Target, a DUF4156 domain-containing protein from Weeksellaceae (possibly a single domain of it): MRYILPFTVLFLASCESSNDKCDCTQQRWERTAEYQGTSQTIVAATPWSGMGTEEPIGSNDCSLDGSLASAGVQTSTVLPNGNTRKEEYEYRITCY

Starting binder, a 114-residue nanobody: QVQLVESGGGLVQAEGSLRLSCLVSGDTSDFRMMGWYRQAPGKQREFVARIKRDGRTDYADSVRGRFTISKDNSKKTLYLQMGSLQPEDTAVYYCRLLSSGDYWGQGTQVTVSS

Folding the sequences together gives this model.
Amino acid sequence: MRYILPFTVLFLASCESSNDKCDCTQQRWERTAEYQGTSQTIVAATPWSGMGTEEPIGSNDCSLDGSLASAGVQTSTVLPNGNTRKEEYEYRITCY
Amino acid sequence: QVQLVESGGGLVQAEGSLRLSCLVSGDTSDFRMMGWYRQAPGKQREFVARIKRDGRTDYADSVRGRFTISKDNSKKTLYLQMGSLQPEDTAVYYCRLLSSGDYWGQGTQVTVSS
Repeated sequence: MRYILPFTVLFLASCESSNDKCDCTQQRWERTAEYQGTSQTIVAATPWSGMGTEEPIGSNDCSLDGSLASAGVQTSTVLPNGNTRKEEYEYRITCY
Repeated sequence: QVQLVESGGGLVQAEGSLRLSCLVSGDTSDFRMMGWYRQAPGKQREFVARIKRDGRTDYADSVRGRFTISKDNSKKTLYLQMGSLQPEDTAVYYCRLLSSGDYWGQGTQVTVSS
């Protein structure tokens, strides 16, 4: 004997996508991090700061909320003590 | 049309507290987000805190645990409770409302002395 919770029930619940609108935006976040030597070990970092204001990205996909659109290193500098300082960024997605 | 008026700024000593208020006038039944941004002299405006229509909140890393955003719908007022204030929190603080339009207040000055 088997009893299956119908997958269609969860399915129907998720179909409440009705007229709720998610206008998704992205925002650049920045920090400065110092790494031990050339390793990936962080020895110091500033808090992440959300720069400017959010910009539209032309998506209504609410599931993108909280995800990362892109990330990278703006600059990388070897310090006199041999550590590496990186100016890092992320573009974070927020949907409303 | 929507108007936002901030108040509650001022001079405070380090480790002190302030509560900012943002009074909203006009039709806001369709708001999607309300938030606080700040700009120190010579710096780019930066995000501080937001509250979404569903009640979720986000904070900048530098203020998490010290600042609390909230709203009172009956008073049409957004709040920013700021605790453990430090000199680096010195800035003009702006209220923002995102709805069908994108509205900003004129700003209120917060100055934290050491």

The site combined target strand residues, including Asp23, Trp29 and Thr94 to Tyr96, with loop residues Pro47 to Glu54 and Asp65. The binder's CDRs met the acidic side chains and Tyr96, while its framework lay along the loop. Numbering is sequential along each chain, with no antibody scheme applied. All structures were modeled, and the effects on binding are estimates untested by experiment. Each variant was made from the best design so far, called the reference, and compared with it.

R96F replaced the binder's CDR3 Arg96, which formed a salt bridge with target Glu54. Under R96F, predicted affinity for the target fell sharply. The variant had no reliable docked pose, so its contacts could not be read. An uncharged aromatic ring may have been a poor neighbor for the carboxylate of Glu54. The starting design remained the reference.

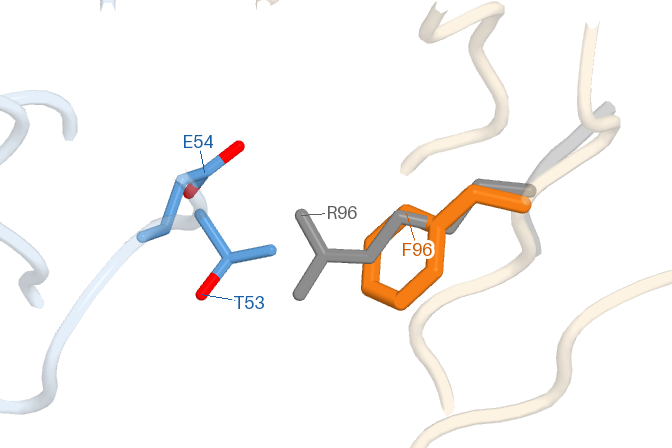
R96F near target Thr53 and Glu54, with the old side chain in gray, the new one in orange and target residues in blue. In every panel, a dashed line is a polar contact in that particular model; a bond that most other predictions lack is treated as absent in the text.

R32H changed CDR1, where Arg32 was paired with target Asp23. The variant was scored, and the computed verdict was strongly detrimental. The binder could not be placed with confidence. Histidine is shorter than arginine and mostly neutral at physiological pH, so it probably could not sustain the salt bridge. Arg32 was kept.

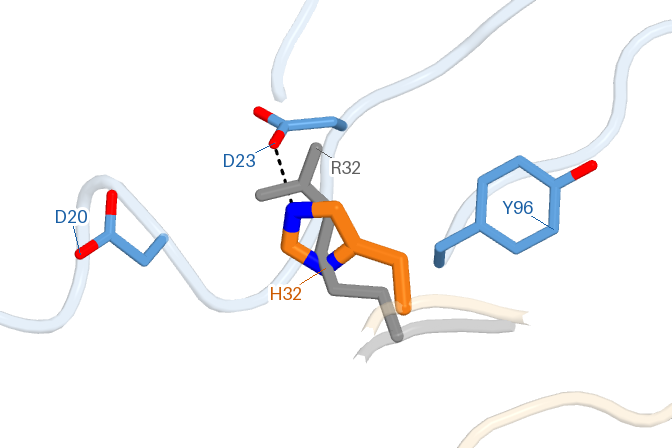
R32H with target Asp20, Asp23 and Tyr96.

M33I altered the neighboring CDR1 residue, Met33, which rested against target Tyr96. With M33I, the modeled hold on the target loosened greatly, and no dependable complex emerged. Both side chains are hydrophobic, which suggested a problem of shape: isoleucine branches next to the backbone and cannot bend aside as methionine can. The substitution was dropped.

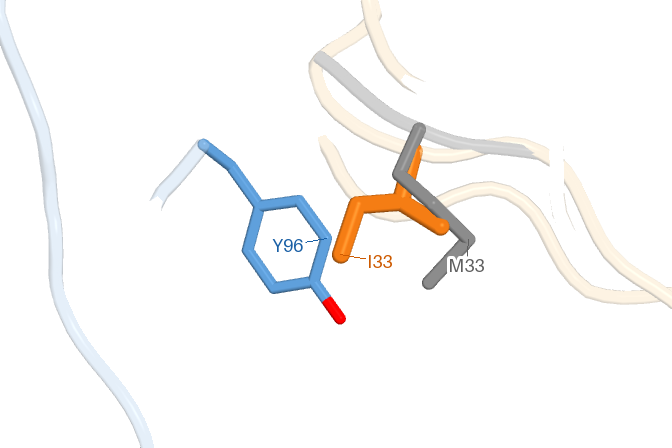
M33I beside target Tyr96, with the variant laid onto the reference pose.

R50D reversed the charge of CDR2 Arg50, which formed a salt bridge with target Glu54, packed against target Thr94 and Tyr96, and hydrogen-bonded to that tyrosine. The model output was severely impaired binding, with the pose left uncertain. A short, acidic aspartate presumably could neither pair with Glu54 nor reach along the tyrosine ring. Arg50 stayed.

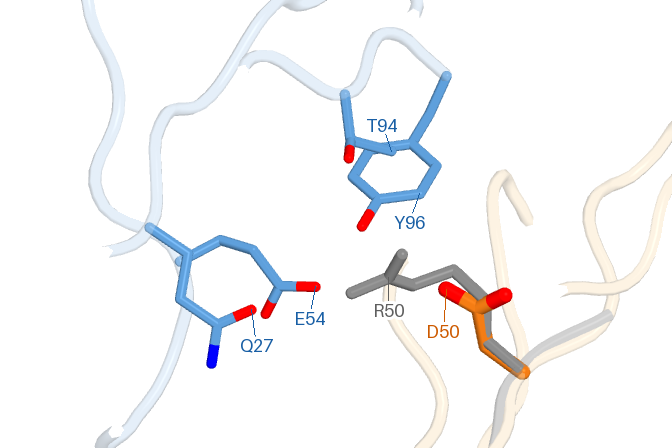
R50D with target Gln27, Glu54, Thr94 and Tyr96, the variant laid onto the reference pose.

K52E acted on CDR2 Lys52, which paired with target Asp65, donated a hydrogen bond to the backbone of target Cys95 and lay against target Tyr96. Relative to the reference, K52E was predicted to be highly detrimental to binding. No trustworthy pose was found. Glutamate would face Asp65 with the same charge and could not donate the hydrogen bond, a likely explanation for the loss. It was not carried forward.

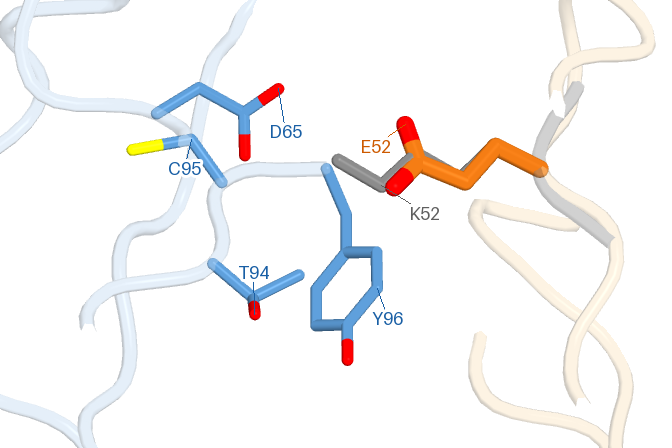
K52E with target Asp65, Thr94, Cys95 and Tyr96, the variant laid onto the reference pose.

M33Y put an aromatic ring where the binder's Met33 touched target Tyr96. The predicted outcome was a large loss of affinity, and the docking was unreliable. Two tyrosines can stack, but only with room and a suitable angle. Taken with M33I, this suggested that position 33 had little space for rigid bulk. The reference was unchanged.

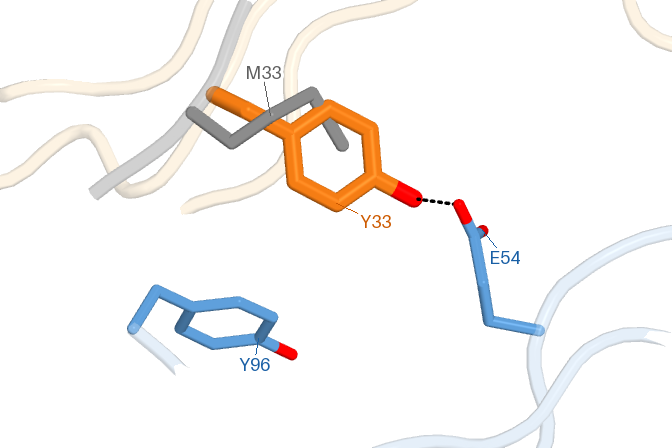
M33Y with target Glu54 and Tyr96.

R56H replaced CDR2 Arg56, which shared target Asp65 with the binder's Lys52. Under R56H, computed affinity held roughly steady. His56 made no persistent contact with the target, so the salt bridge was lost at little apparent cost. Lys52 may have been a sufficient partner for Asp65. With no clear gain, Arg56 was retained.

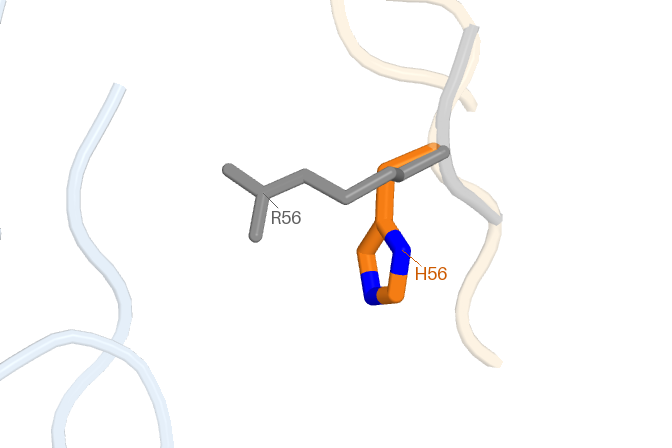
R56H with the old binder laid onto the new pose, and no target residue close enough to be drawn.

R96Y returned to the binder's Arg96 and its salt bridge with target Glu54. Once scored, the variant was predicted to bind far more weakly, and its placement on the target was unresolved. Tyrosine can donate a hydrogen bond to a carboxylate, but its hydroxyl did not rescue the ring. As with phenylalanine, a neutral aromatic seemed ill suited here, and it was discarded.

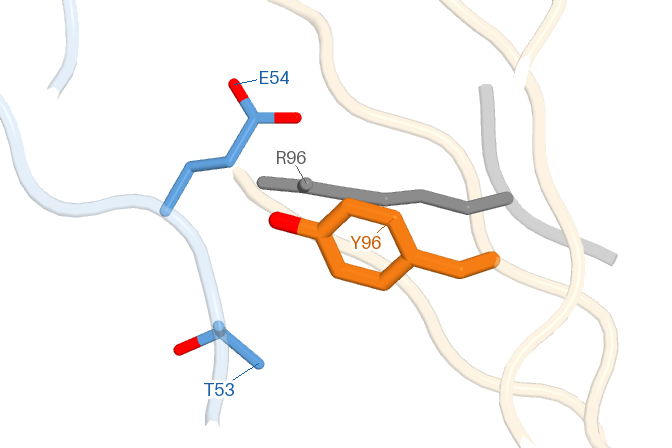
R96Y near target Thr53 and Glu54.

K52R exchanged one basic residue for another where the binder's Lys52 contacted target Asp65, Cys95 and Tyr96. With K52R, the predicted hold on the target tightened. Arg52 kept the salt bridge to Asp65 and the packing against Tyr96. The hydrogen bond to Cys95 was absent from this model, as was the contact between binder Arg50 and target Thr94, so added contacts did not explain the gain. The flat guanidinium group may simply have been better shaped to meet a carboxylate while lying beside an aromatic ring. K52R became the reference.

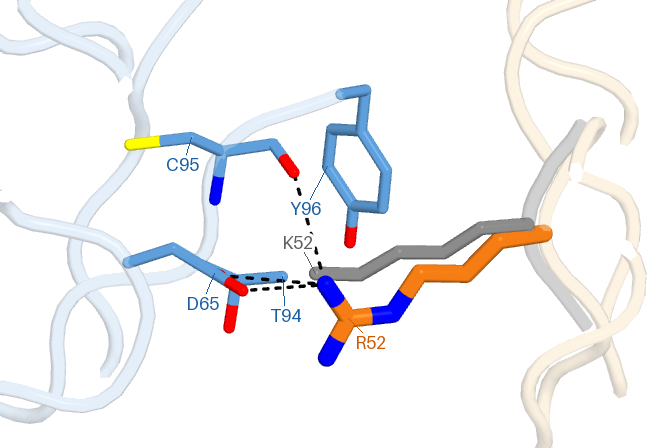
K52R with target Asp65, Thr94, Cys95 and Tyr96.

R96S, made on the K52R background, shortened the CDR3 arginine that paired with target Glu54. The model returned greatly impaired binding and no credible pose. Because serine is small, excess bulk could not account for all the losses at binder position 96. The three replacements so far were all uncharged, which may have mattered, though no contacts were available to check this. The reference stood.

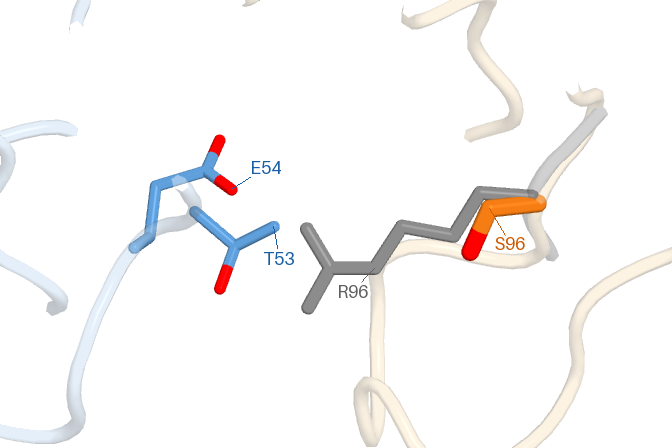
R96S near target Thr53 and Glu54, with the variant laid onto the reference pose.

R32G removed the side chain of binder Arg32, which in the current reference both paired with target Asp23 and packed against target Tyr96. The substitution was predicted to be detrimental relative to that reference. Gly32 only grazed Asp23, and the binder shifted. Its Arg53 took up a salt bridge with Asp23, its Met33 packed against the same residue, and its Arg96 hydrogen-bonded to the backbone of target Glu54. Meanwhile, framework Gln44 lost contact with target Met51 and Gly52, and framework Arg45 lost its backbone hydrogen bond to Gly52. The binder appeared to recover a partner for Asp23 at the expense of its grip on the loop. Arg32 was again kept.

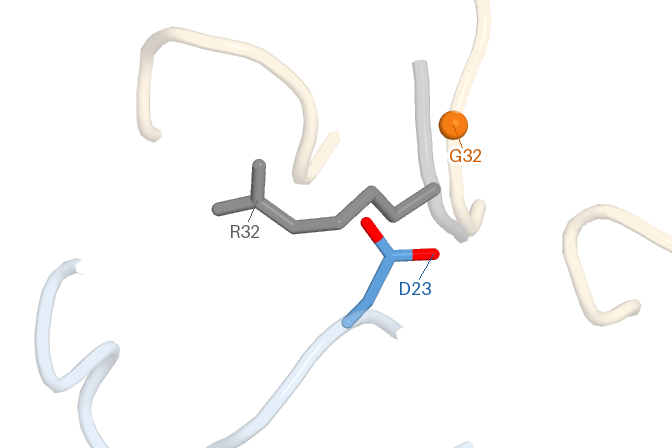
R32G beside target Asp23, with the old binder laid onto the new pose.

R50V placed a small hydrophobic residue where binder Arg50 paired with target Glu54 and both hydrogen-bonded to and packed against target Tyr96. The predicted outcome was a steep loss of affinity, without a well-defined complex. Valine brought no negative charge, so repulsion was not needed to explain a loss here. Removing the arginine's reach and polar interactions was probably enough. The variant was set aside.

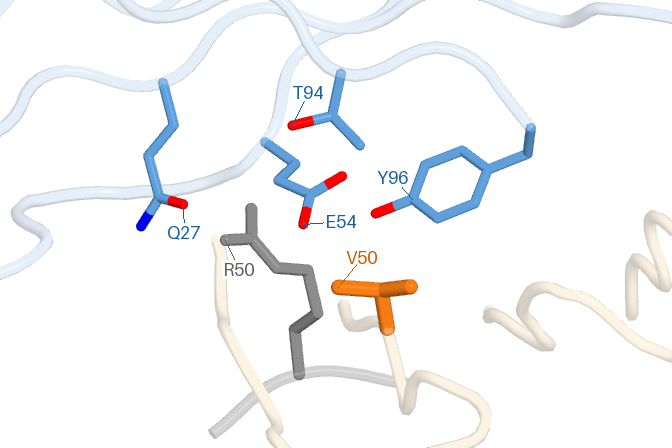
R50V with target Gln27, Glu54, Thr94 and Tyr96.

M33Y was tried again, now alongside Arg52, with the binder's Met33 still resting on target Tyr96. Under M33Y, modeled affinity dropped far below that of the reference, and the pose was again unreliable. The same result on both backgrounds supported the idea that a ring crowded this spot. It was not adopted.

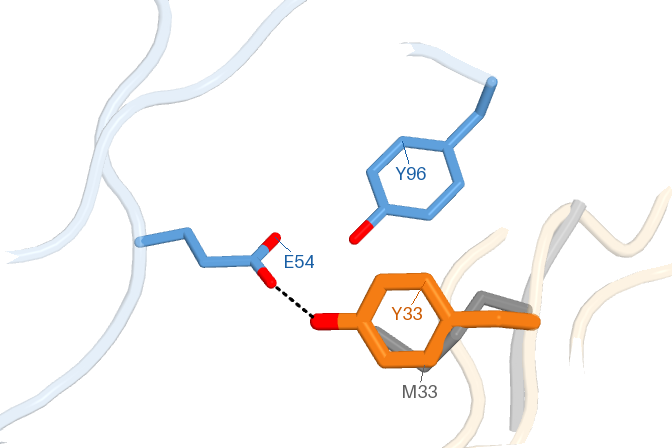
M33Y on the K52R background, with target Glu54 and Tyr96.

M33A trimmed the same methionine, and its surface against target Tyr96, to a methyl group. The variant was scored, and the computed verdict was beneficial. Ala33 still touched Tyr96, although framework Tyr37 no longer packed against target Thr53. A small side chain may have let Tyr96 settle more easily among binder residues 32, 50, 52 and 98, a reading that also fitted the losses with isoleucine and tyrosine. The reference now carried M33A+K52R.

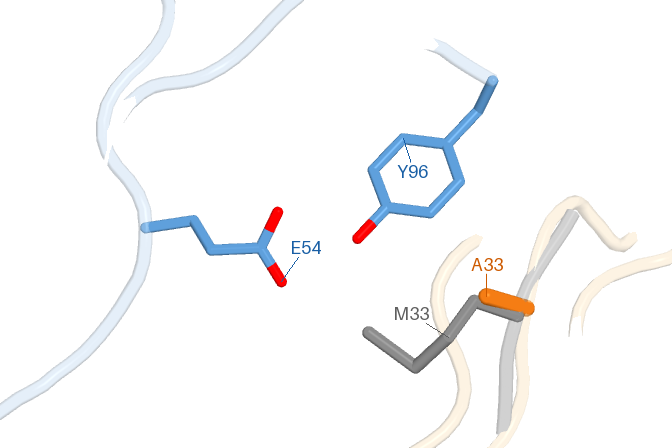
M33A with target Glu54 and Tyr96.

R52H replaced binder Arg52, which in this reference paired with target Asp65, packed against target Tyr96 and hydrogen-bonded to the backbone of target Cys95. With R52H, the predicted hold loosened. His52 kept only the packing against Tyr96. Binder Arg50 regained target Thr94, but framework Gln44 and Trp104 lost their contacts with target Gly52 and Thr53, respectively. The series suggested that position 52 needed a long cation: arginine did best, lysine served, histidine fell short and glutamate was very costly. Arg52 stayed.

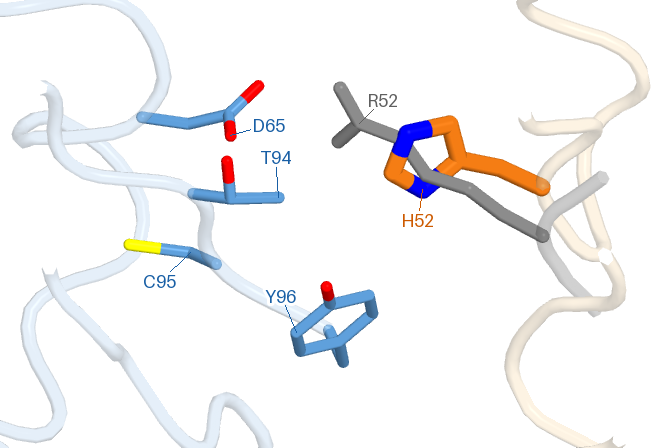
R52H with target Asp65, Thr94, Cys95 and Tyr96.

R96E reversed the charge of the binder arginine that formed a salt bridge with target Glu54. The model output was improved binding to the target. Glu96 sat close to Glu54, like charge beside like charge. Framework Tyr37 lost its hydrogen bond to Glu54, and framework Gln44 lost its contact with target Gly52. These contacts did not explain the gain, but the salt bridge from position 96 was evidently dispensable in this model. Nearby binder Arg50, still paired with Glu54, may have offset the extra negative charge. The neutral replacements had been tested without M33A, so the background may also have mattered. The reference became M33A+K52R+R96E.

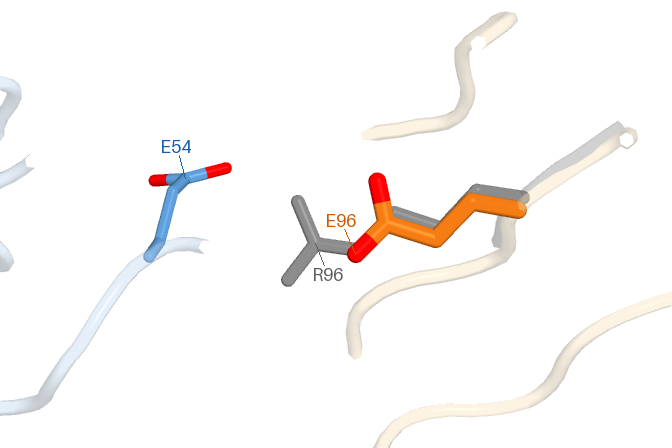
R96E beside target Glu54.

R50I substituted the CDR2 arginine that still linked target Glu54 and Tyr96. Relative to the reference, it was predicted to be very harmful to binding, and the binder found no settled position. Isoleucine offered more hydrophobic surface than valine, but likewise could form neither the salt bridge nor the hydrogen bond. Packing alone seemed insufficient, and Arg50 was retained.

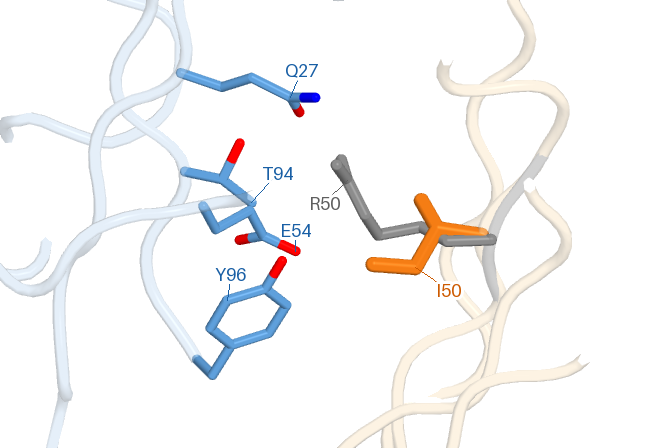
R50I with target Gln27, Glu54, Thr94 and Tyr96, the variant laid onto the reference pose.

R50H put a polar ring in place of the same arginine and its contacts with target Glu54 and Tyr96. The predicted outcome was a major loss of affinity, with no convincing pose. Histidine can hydrogen-bond and stack, but probably lacked the length and steady positive charge to engage both residues. The reference did not change.

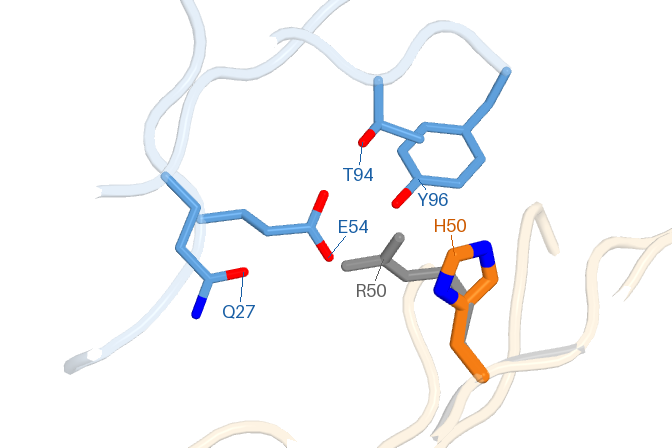
R50H with target Gln27, Glu54, Thr94 and Tyr96, the variant laid onto the reference pose.

The best design overall was M33A+K52R+R96E, which had a confidently modeled interface and was predicted to bind far better than the start.

Its sequence was: QVQLVESGGGLVQAEGSLRLSCLVSGDTSDFRAMGWYRQAPGKQREFVARIRRDGRTDYADSVRGRFTISKDNSKKTLYLQMGSLQPEDTAVYYCELLSSGDYWGQGTQVTVSS

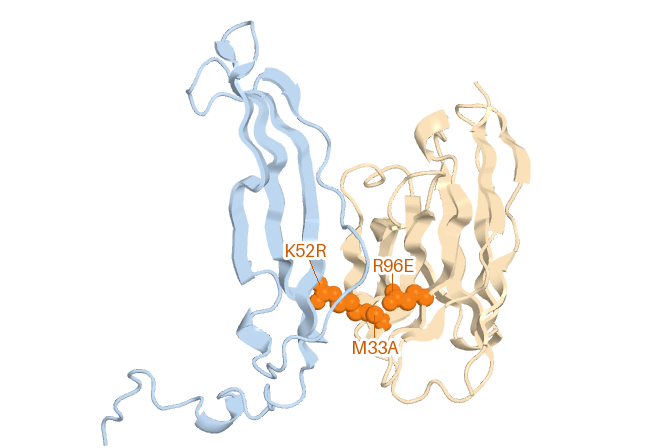
The whole final complex, with the target in pale blue, the binder in pale orange and the side chains that differ from the start as orange spheres.

The predictions favored a binder that surrounded target Tyr96 with long, basic side chains, each also reaching an acidic target residue: Arg32 to Asp23, Arg50 to Glu54, and Arg52 to Asp65. Shorter, neutral or acidic replacements at these positions all lowered predicted affinity, most consistently and severely at position 50. Binder Ala33 and Leu98 completed the packing around the tyrosine, and position 33 did best when small, with branched or aromatic bulk to be avoided. Arg56 also paired with Asp65 but tolerated histidine. At binder position 96, the models favored glutamate and accepted arginine, for reasons that remained unclear, while phenylalanine, tyrosine and serine fared very poorly.

The framework supplied the rest of the modeled interface. Binder Arg45 and Phe47 formed backbone hydrogen bonds with target Gly52 and Gly50, and Tyr37 hydrogen-bonded to target Gln27. Binder Phe47, Gln44, Ser62 and Trp104 packed against target Trp29, Met51, Pro47 and Thr53, respectively. These framework positions were never varied, so their side-chain preferences remained untested, but the best predicted design kept this contact along the loop together with the three arginines around target Tyr96.